Target, a T9SS type A sorting domain-containing protein from Saprospiraceae bacterium: MEFFPNPTEGQVTIRKSNVDLIIQDIKVVNTLNGLSHFETSGFTAKENEIKLYLDDIPAGAYYIQLQTNKGQMTKKIVKMQ
Starting binder, an antibody Fv: VH: EVQLQQSGAELVKPGASVKLSCTASGFLISERTIHWVKQRPEKGLEWIGRILSLYGTTKYDPKFQDKATITADTSSNTAYLQLSSLTSEDTAVYYCAGERLGVFLYWGQGTTLTVSS VL: DIQMTQSPASLSASVGETVTITCRASGNIDGDLAWYQQKQGKSPQLLVYNADTLEDGVPSRFSGSGSGTQYSLKINSLQPEDFGSYYCQHTYGIILTFGGGTKLEIK

A model of the two together, with the target as the first chain:
């Protein structure tokens, strides 16, 4: 599973390596203070890609936690602006 | 059980302001975006805007940018919609909704606002 | 801003018929589309998300389809409880827009 661009200016694409992977929820955890929320993401017509719109959160480093039918997956990202 | 409980019906004069409330139970409003939706019978559903209360970030449909102010109080688990300079066009039912993955899964019962002289 | 054009605005059909409601987006929304049902005097309820995925508890006679700019909600074998209003909504990007709605009346 790939996340790009990283660093990002607000939009992150998640490319799934397996089309059977179903995203059930997305949690964004601020690495500095541990505060978290569930992200409001659009899904693309491409079944292997998901686009996150991180416009509502400040610049910083975050863990993106995907809740999936195959367990939790986590990636660190940096938002520039 | 997840619930969004909205404040009661309001009858107000043109030119006034009103503040509608939406209290969540079963989840924290700091963890999920809360949306506000307007419904007039002839206009259907109209998205007003949203708040992510964890950071205090708001977004609005441009046509509501100068009409609506969305706020929240995380200590009372309550979101608010303030409407200013009321006219008869603001007479509607107003809903709050809680989001999962961009869709409105949880809805309040609605608050009827009537603007009348 | 992406605008949603929903049709028809109203529809009458008999129990047992199949109906289709359509939404067209003014730009590509990549399947980021939801359908809501609103019964008289009630709050909207989610039926379909991601264009084609039924929310838990929604009867299988409902189905969503579409891609790009064109999307449909199909209701097979209409039941008396299906009358009410139906709305599409895109969830693409920052500004969200509902379609104009479809009032479904059962004869």
């Amino acid at each position: 599973m790939e996340f790009f661009p990283n660093p990002t200016e607000g939009q992150v694409t998640i490319r799934k390596s397996n089309v059977d992977l179903i995203i059930q929820d997305i949690k964004v955890v601020n690495t500095l203070n541990g505060l978290s929320h569930f992200e409001t993401s659009g899904f693309t017509a491409k079944e292997n890609e998901i686009k996150l719109y991180l416009d509502d959160i400040p610049a910083g480093a975050y863990y993106i936690q995907l809740q999936t039918n195959k367990g939790q997956m986590t990636k660190k990202i940096v938002k520039m602006q | 059980e997840v619930q969004l409980q909205q404040s009661g019906a309001e009858l107000v004069k043109p030119g006034a302001s009103v503040k509608l409330s939406c209290t969540a139970s079963g989840f924290l409003i700091s963890e999920r975006t809360i949306h506000w939706v307007k419904q007039r019978p002839e206009k259907g559903l109209e998205w007003i805007g949203r708040i992510l209360s964890l950071y205090g970030t708001t977004k609005y449909d441009p046509k509501f940018q100068d009409k609506a102010t969305i706020t929240a109080d995380t200590s009372s688990n309550t979101a608010y919609l303030q409407l200013s300079s009321l006219t008869s066009e603001d007479t509607a039912v107003y809903y709050c909704a809680g989001e999962r993955l961009g869709v409105f899964l949880y809805w309040g019962q609605g608050t009827t606002l009537t603007v009348s002289s | 801003d992406i605008q949603m054009t929903q049709s028809p605005a109203s529809l009458s059909a008999s129990v047992g018929e199949t109906v289709t409601i359509t939404c067209r987006a003014s730009g590509n929304i990549d399947g980021d589309l939801a359908w809501y049902q609103q019964k008289q005097g009630k709050s909207p309820q989610l039926l379909v998300y991601n264009a084609d995925t039924l929310e838990d508890g929604v009867p299988s006679r409902f189905s969503g389809s579409g891609s790009g700019t064109q999307y449909s909600l199909k209701i097979n074998s209409l039941q008396p409880e299906d009358f009410g209003s139906y709305y599409c909504q895109h969830t693409y990007g920052i500004i969200l827009t509902f379609g104009g709605g479809t009032k479904l009346e059962i004869k």

Sorting domains of this family mark proteins for export through the type IX secretion system. Residues are numbered sequentially along each chain; H: and L: mark the binder's heavy and light chains, and residues without a prefix belong to the target. Every structure and every effect on binding described here was computed by a model that predicts complexes and scores their interfaces; none was measured.

The predicted site combined strand residues (Gln24 to Lys27, Leu35 to Phe38, Lys51, Tyr53) with loops around Glu39 to Ala45 and Asp55 to Pro58. It offered acidic residues at Asp25, Glu39, Asp55 and Asp56, basic ones at Lys27 and Lys51, and greasy surface at Leu35, Phe38, Phe43 and Ile57. In the starting model, H:Arg32 paired with Asp25, H:Arg50 paired with Asp56, H:Leu54 sat against Leu35, Ser36 and His37, and H:Leu101 covered Gln24, Asp25, Ile26 and Phe43. This was the first template.

### Design 1: H:L54Y and L:G93L

H:Leu54, in CDR-H2, lay against Leu35, Ser36 and His37. L:Gly93, in CDR-L3, came only lightly near Tyr53.

The design was far inferior by the score, so the template stayed. H:Tyr54 gave up the leucine's contacts for a hydrogen bond to Asn33, and L:Leu93 found no steady partner. Nearby, H:Glu31 gained a salt bridge with Lys27 but lost its backbone pairing with Phe38. The larger, more polar tyrosine probably suited this patch less well than leucine.

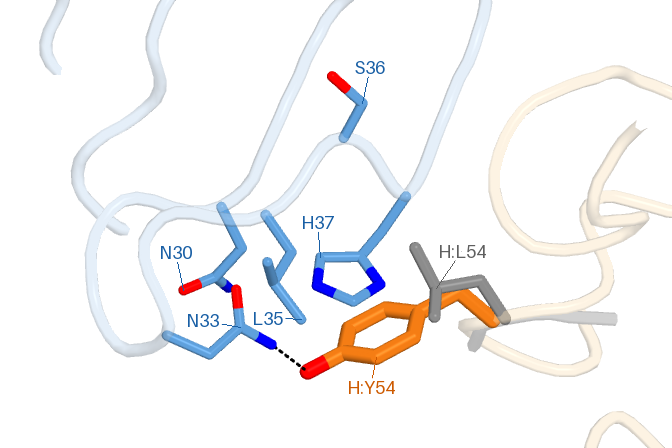
H:L54Y near Asn30, Asn33, Leu35, Ser36 and His37, with the old side chain in gray, the new one in orange and the target in blue. These views use one predicted model apiece and draw its polar contacts as dashes; the text follows the consensus of the predictions, so the two can differ.

### Design 2: H:E31F and H:R32M

Both residues sit in CDR-H1. H:Glu31 paired backbone to backbone with Phe38 and rested on it; H:Arg32 formed a salt bridge with Asp25 and also touched Phe38.

By the score this was much inferior, and the template was kept. The model gave no trustworthy placement, so there were no new contacts to read. Methionine cannot replace arginine's charge opposite Asp25, which may be part of the reason.

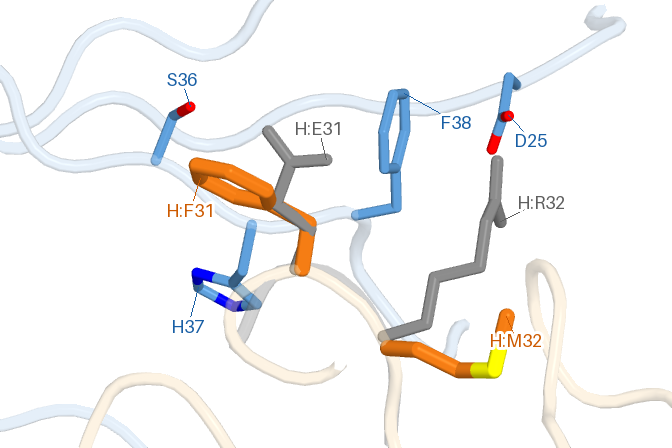
H:E31F and H:R32M laid onto the earlier design's pose, near Asp25, Ser36, His37 and Phe38.

### Design 3: H:E99Q and H:G102N

These mutations fell in CDR-H3. H:Glu99 rested on Thr40, while H:Gly102 only grazed Thr40 and Ser41.

The score placed this design above the template, and both mutations were carried forward. H:Gln99 still rested on Thr40, H:Asn102 made light contact with Ser41, Gly42 and Phe43, and H:Leu101 lost its contact with Phe43. Those changes do not explain the gain. Removing a negative charge close to Glu39 may have helped, but that is only an inference.

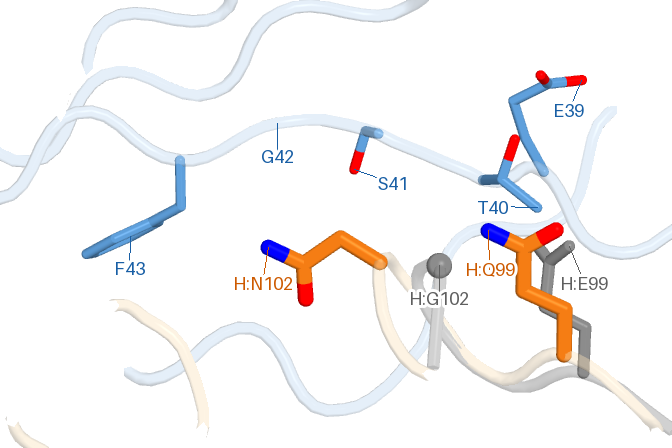
H:E99Q and H:G102N near Glu39, Thr40, Ser41, Gly42 and Phe43.

### Design 4: H:L52N, H:F104L, L:D30E and L:G31N

H:Leu52, in CDR-H2, covered His37 and Asp56. H:Phe104, in CDR-H3, had no steady target contact. In CDR-L1, L:Asp30 lay loosely near Phe43 and Thr44, and L:Gly31 near Phe43.

This design was superior by the score, and all four mutations entered the template. H:Asn52 kept its neighbors and added a hydrogen bond to Glu39. L:Glu30 formed a salt bridge with Lys51, rested on Thr44 and paired backbone to backbone with Ala45. H:Glu31 now bonded to Lys27 and Ser36, and H:Gln99 to Thr40. More polar and charged pairing is a plausible reason, but the four mutations cannot be ranked.

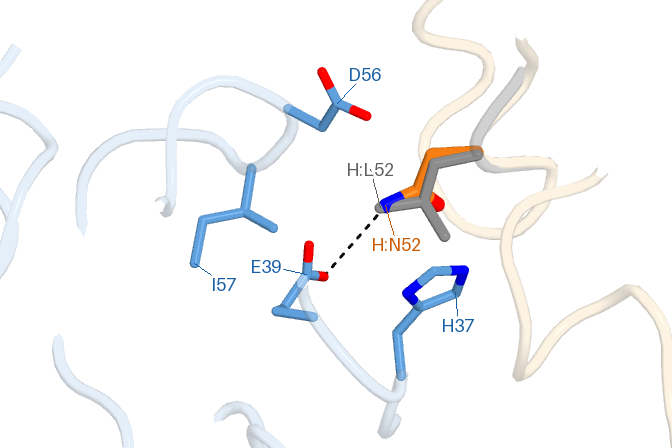
H:L52N near His37, Glu39, Asp56 and Ile57.

### Design 5: H:L101T and L:N50K

H:Leu101, at the tip of CDR-H3, now covered Gln24, Asp25, Ile26 and Ser41. L:Asn50, in CDR-L2, rested on Phe43.

The score dropped sharply, and the template did not change. The whole pose shifted: H:Thr101 had only loose contacts around Glu39, Thr40, Lys51 and Leu52, L:Lys50 came only near Glu49, and H:Glu31 lost its bonds to Lys27 and Ser36. Threonine's smaller, more polar side chain probably could not replace leucine's greasy cover.

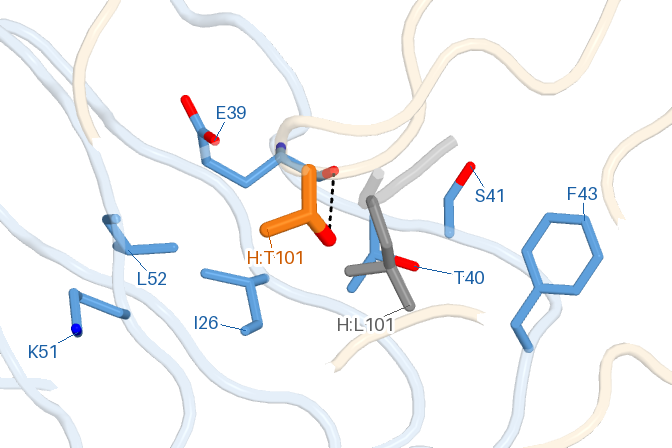
H:L101T near Ile26, Glu39, Thr40, Ser41, Phe43, Lys51 and Leu52.

### Design 6: H:E31Y and H:T57I

H:Glu31 held Lys27 by a salt bridge, Ser36 by a hydrogen bond and Phe38 through its backbone. H:Thr57, in CDR-H2, bonded to the backbone of Asp56.

The design proved inferior by the score, and the template stood. H:Tyr31 kept the contacts with Phe38 but not those with Lys27 or Ser36. H:Ile57 rested on Asp56 and Ile57 without the hydrogen bond. A new salt bridge from H:Lys59 to Asp56 did not make up the difference. Both mutations removed polar pairing, the likely weakness.

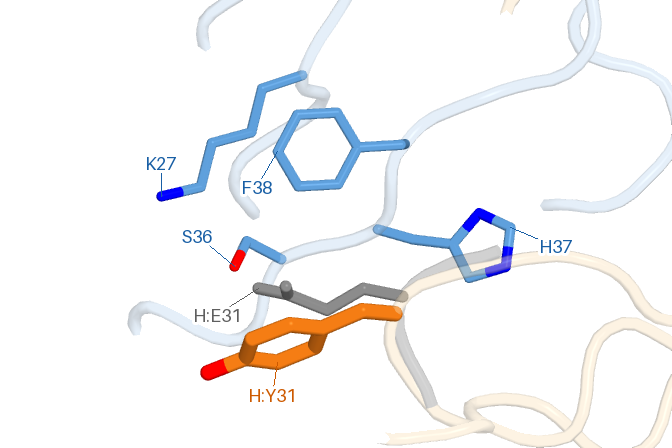
H:E31Y near Lys27, Ser36, His37 and Phe38.

### Design 7: H:R32S and H:Y55F

H:Arg32 still paired with Asp25 and touched Phe38. H:Tyr55, in CDR-H2, rested on Ile57 and Pro58.

A large fall in score left the template in place. H:Ser32 made a backbone hydrogen bond to His37 and another bond to Glu39, yet nothing replaced the salt bridge with Asp25. H:Phe55 kept its contacts with Ile57 and Pro58. The lost charge pair is the more visible change, although the two mutations were not separated.

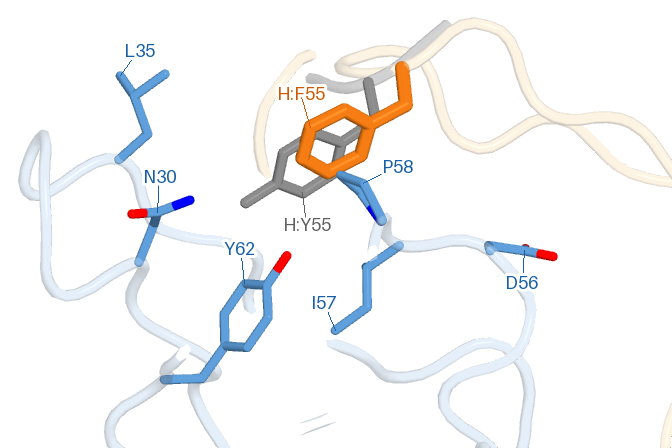
H:Y55F near Asn30, Leu35, Asp56, Ile57, Pro58 and Tyr62.

### Design 8: H:N52K and L:E30L

H:Asn52 touched His37 and Asp56 and bonded to Glu39. L:Glu30 held Lys51 by a salt bridge, alongside Thr44 and Ala45.

The result was inferior by the score, so neither mutation was kept. H:Lys52 formed salt bridges with both Glu39 and Asp56, but H:Thr57 lost its bond to Asp56. L:Leu30 rested on Phe43 and Thr44 and left Lys51 unpaired. Added charge pairs on the heavy chain evidently did not offset the losses elsewhere.

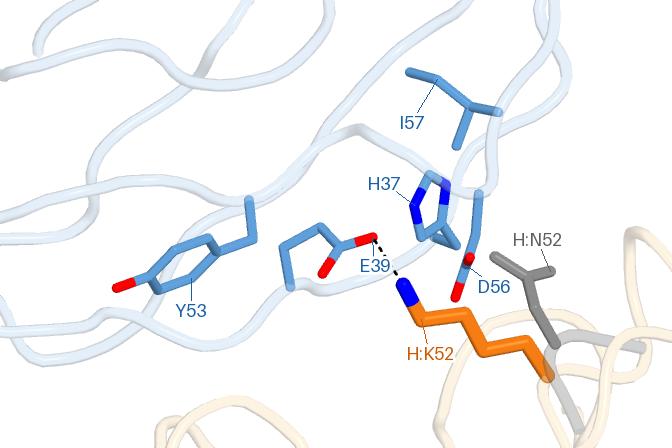
H:N52K near His37, Glu39, Tyr53, Asp56 and Ile57.

### Design 9: H:T33P, H:R100K, H:L101H and L:E30Y

H:Thr33 lay loosely near His37, and H:Arg100 near Gln24 and Asp25. H:Leu101 covered Gln24, Asp25, Ile26 and Ser41, and L:Glu30 paired with Lys51.

This one ranked far below the template, which was retained. H:Pro33 rested on Thr40, but H:Lys100 had no steady contact, H:His101 made only loose ones, and L:Tyr30 merely grazed Thr44. H:Glu31 also lost Lys27 and Ser36. Losing greasy cover at H:101 and charge at L:30 probably both hurt, in unknown proportion.

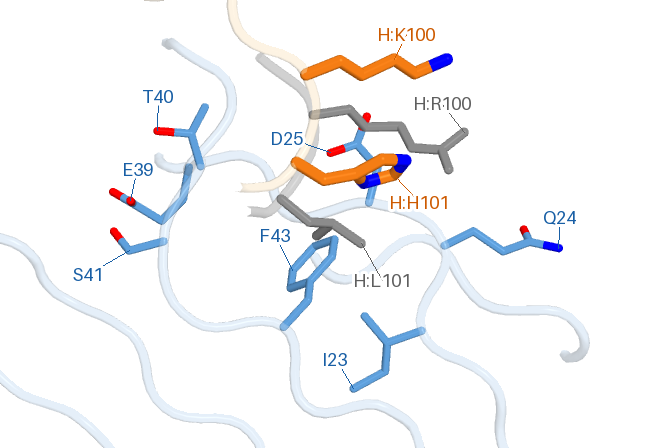
H:L101H and H:R100K near Ile23, Gln24, Asp25, Glu39, Thr40, Ser41 and Phe43.

### Design 10: H:R32Q and L:D32N

H:Arg32 made its salt bridge with Asp25, while L:Asp32, in CDR-L1, lay loosely near Gly42 and Phe43.

Judged by the score, the design was inferior, and the template remained. L:Asn32 gained a hydrogen bond to the backbone of Phe43, but H:Gln32 only grazed Phe38. Glutamine is polar but uncharged, so it could not restore the ionic pair with Asp25, the likeliest cost.

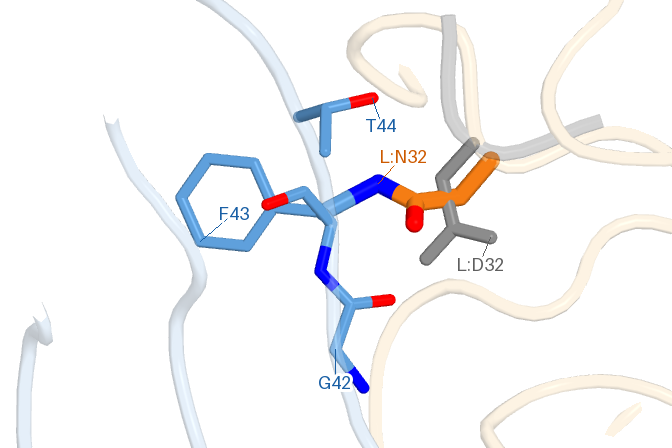
L:D32N near Gly42, Phe43 and Thr44.

### Design 11: H:N52I and L:N31Y

H:Asn52 had its contacts with His37, Glu39 and Asp56. L:Asn31 came lightly near Thr44 and Ala45.

The score put this design far behind, and nothing was carried forward. H:Ile52 barely reached Asp56, L:Tyr31 moved against Lys46, and H:Gln99 lost its bond to Thr40. Isoleucine cannot form asparagine's side-chain hydrogen bond, a probable part of the loss.

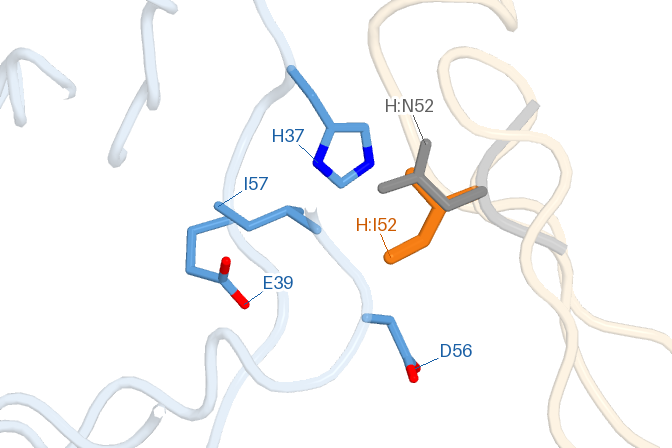
H:N52I near His37, Glu39, Asp56 and Ile57.

### Design 12: H:R50L, H:K59L, H:L101S and H:N102T

H:Arg50, in CDR-H2, formed a salt bridge with Asp56; H:Lys59 had no steady contact. H:Leu101 covered the Gln24 to Ile26 strand and Ser41, and H:Asn102 rested on Ser41 and Phe43.

The outcome was far inferior by the score, leaving the template as it was. No reliable pose emerged, so the new contacts are unknown. Loss of the charge facing Asp56 and of the greasy side chain at H:101 are reasonable suspects.

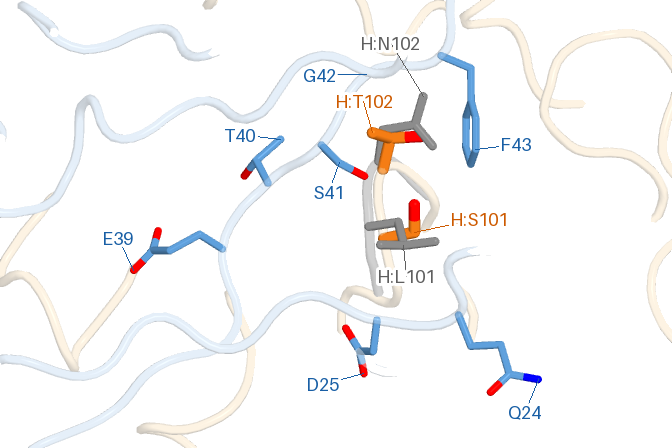
H:L101S and H:N102T laid onto the earlier design's pose, near Gln24, Asp25, Glu39, Thr40, Ser41, Gly42 and Phe43.

### Design 13: H:S30T and L:N31G

H:Ser30, in CDR-H1, lay at the edge near Ser36 and His37. L:Asn31 lightly approached Thr44 and Ala45.

Again the score was inferior, and the template held. H:Thr30 kept the same faint contacts, and L:Gly31 grazed Phe43 instead. These small differences do not explain the result.

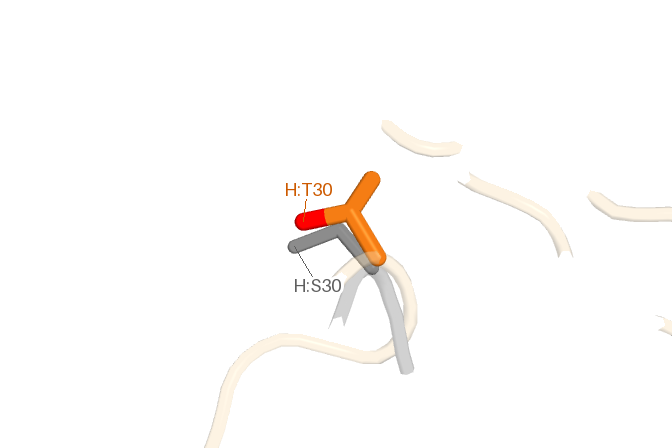
H:S30T, with no target residue close enough to be drawn.

### Design 14: H:N52T, H:K59F, H:Q99Y and L:G93W

H:Asn52 bonded to Glu39 and H:Gln99 to Thr40. H:Lys59 was without a steady contact, and L:Gly93 lay lightly near Thr40 and Tyr53.

The score was inferior to the template's, so all four were dropped. H:Thr52 bonded to Asp56, H:Phe59 rested on Asp55 and Asp56, H:Tyr99 on Glu39 and Thr40, and L:Trp93 on Tyr53 and Asp55. The pose shifted, however, and H:Glu31 lost Lys27 and Ser36. The added bulk may have forced that shift.

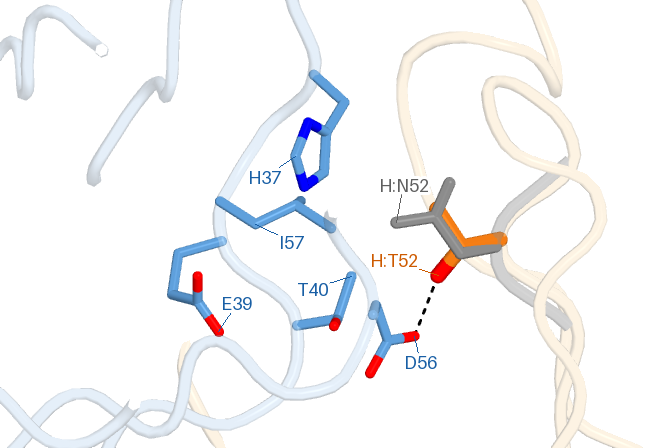
H:N52T near His37, Glu39, Thr40, Asp56 and Ile57.

### Design 15: L:E55A and L:I94N

L:Glu55, in CDR-L2, had no steady target contact. L:Ile94, in CDR-L3, rested on Asp55.

This design was superior by the score and became the template. L:Asn94 formed hydrogen bonds to Thr40 and Asp55 and rested on Thr40 and Tyr53, while the backbone of L:Gly93 bonded to Tyr53. L:Ala55 still touched nothing. A polar side chain probably suits this polar spot better than isoleucine, though L:E55A cannot be ruled out as a contributor.

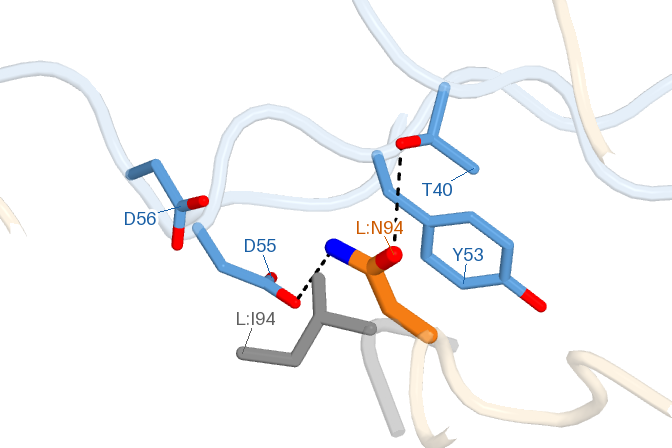
L:I94N near Thr40, Tyr53, Asp55 and Asp56.

### Design 16: H:S30Y and H:L54F

H:Ser30 grazed Ser36 and His37, and H:Leu54 lay against Leu35, Ser36 and His37.

The design was inferior by the score, and the template was unchanged. H:Phe54 kept all three leucine contacts and H:Tyr30 stayed marginal, but H:Glu31 lost its bond to Ser36 and H:Asn52 its bond to His37. The bulkier aromatic side chains may have disturbed these neighbors.

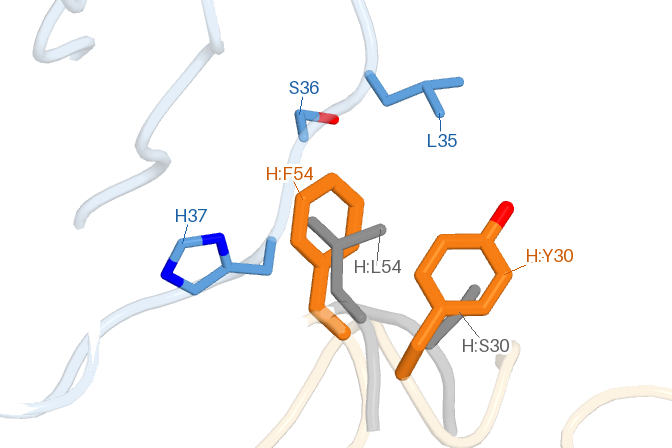
H:L54F and H:S30Y near Leu35, Ser36 and His37.

### What this target wants from a binder

The template from Design 15 was the best overall, and far superior to the starting binder by the score.

Final binder: VH: EVQLQQSGAELVKPGASVKLSCTASGFLISERTIHWVKQRPEKGLEWIGRINSLYGTTKYDPKFQDKATITADTSSNTAYLQLSSLTSEDTAVYYCAGQRLNVLLYWGQGTTLTVSS VL: DIQMTQSPASLSASVGETVTITCRASGNIENDLAWYQQKQGKSPQLLVYNADTLADGVPSRFSGSGSGTQYSLKINSLQPEDFGSYYCQHTYGNILTFGGGTKLEIK

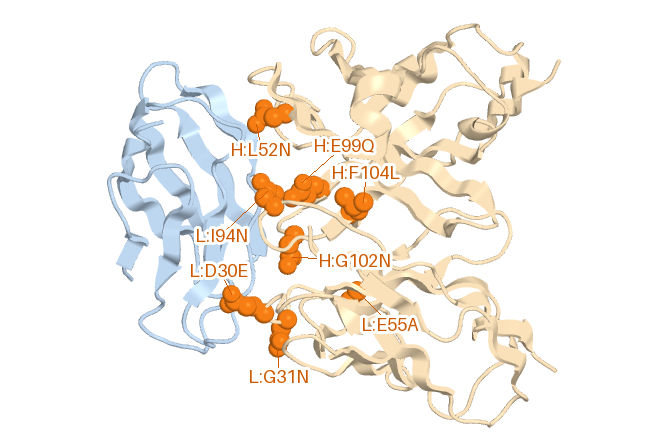
The whole final complex, with the target in pale blue, the binder in pale orange and side chains that differ from the start as orange spheres.

The predictions favored charge matched to charge. H:Arg32 faced Asp25, and methionine, serine and glutamine there all scored lower. H:Arg50 faced Asp56, H:Glu31 faced Lys27, and L:Glu30 faced Lys51; every design that replaced one of them fell behind.

They also favored leucine at two heavy-chain positions. H:Leu54 covered Leu35 to His37, and both tyrosine and phenylalanine scored lower. H:Leu101 covered Gln24 to Ile26 and Ser41, and threonine, histidine and serine all came with large losses.

Polar side chains suited the positions between. Asparagine at H:52 reached His37, Glu39 and Asp56, and lysine, isoleucine and threonine did not improve on it. H:Gln99 bonded to Thr40, and L:Asn94 to Thr40 and Asp55.

What to avoid, then, is uncharged replacements at the salt bridges, small or polar ones at H:101, aromatic ones at H:54, and bulk at L:93, where leucine and tryptophan both appeared in losing designs. Every design combined mutations, so these lessons rest on recurring patterns, not isolated effects, and actual binding remains untested.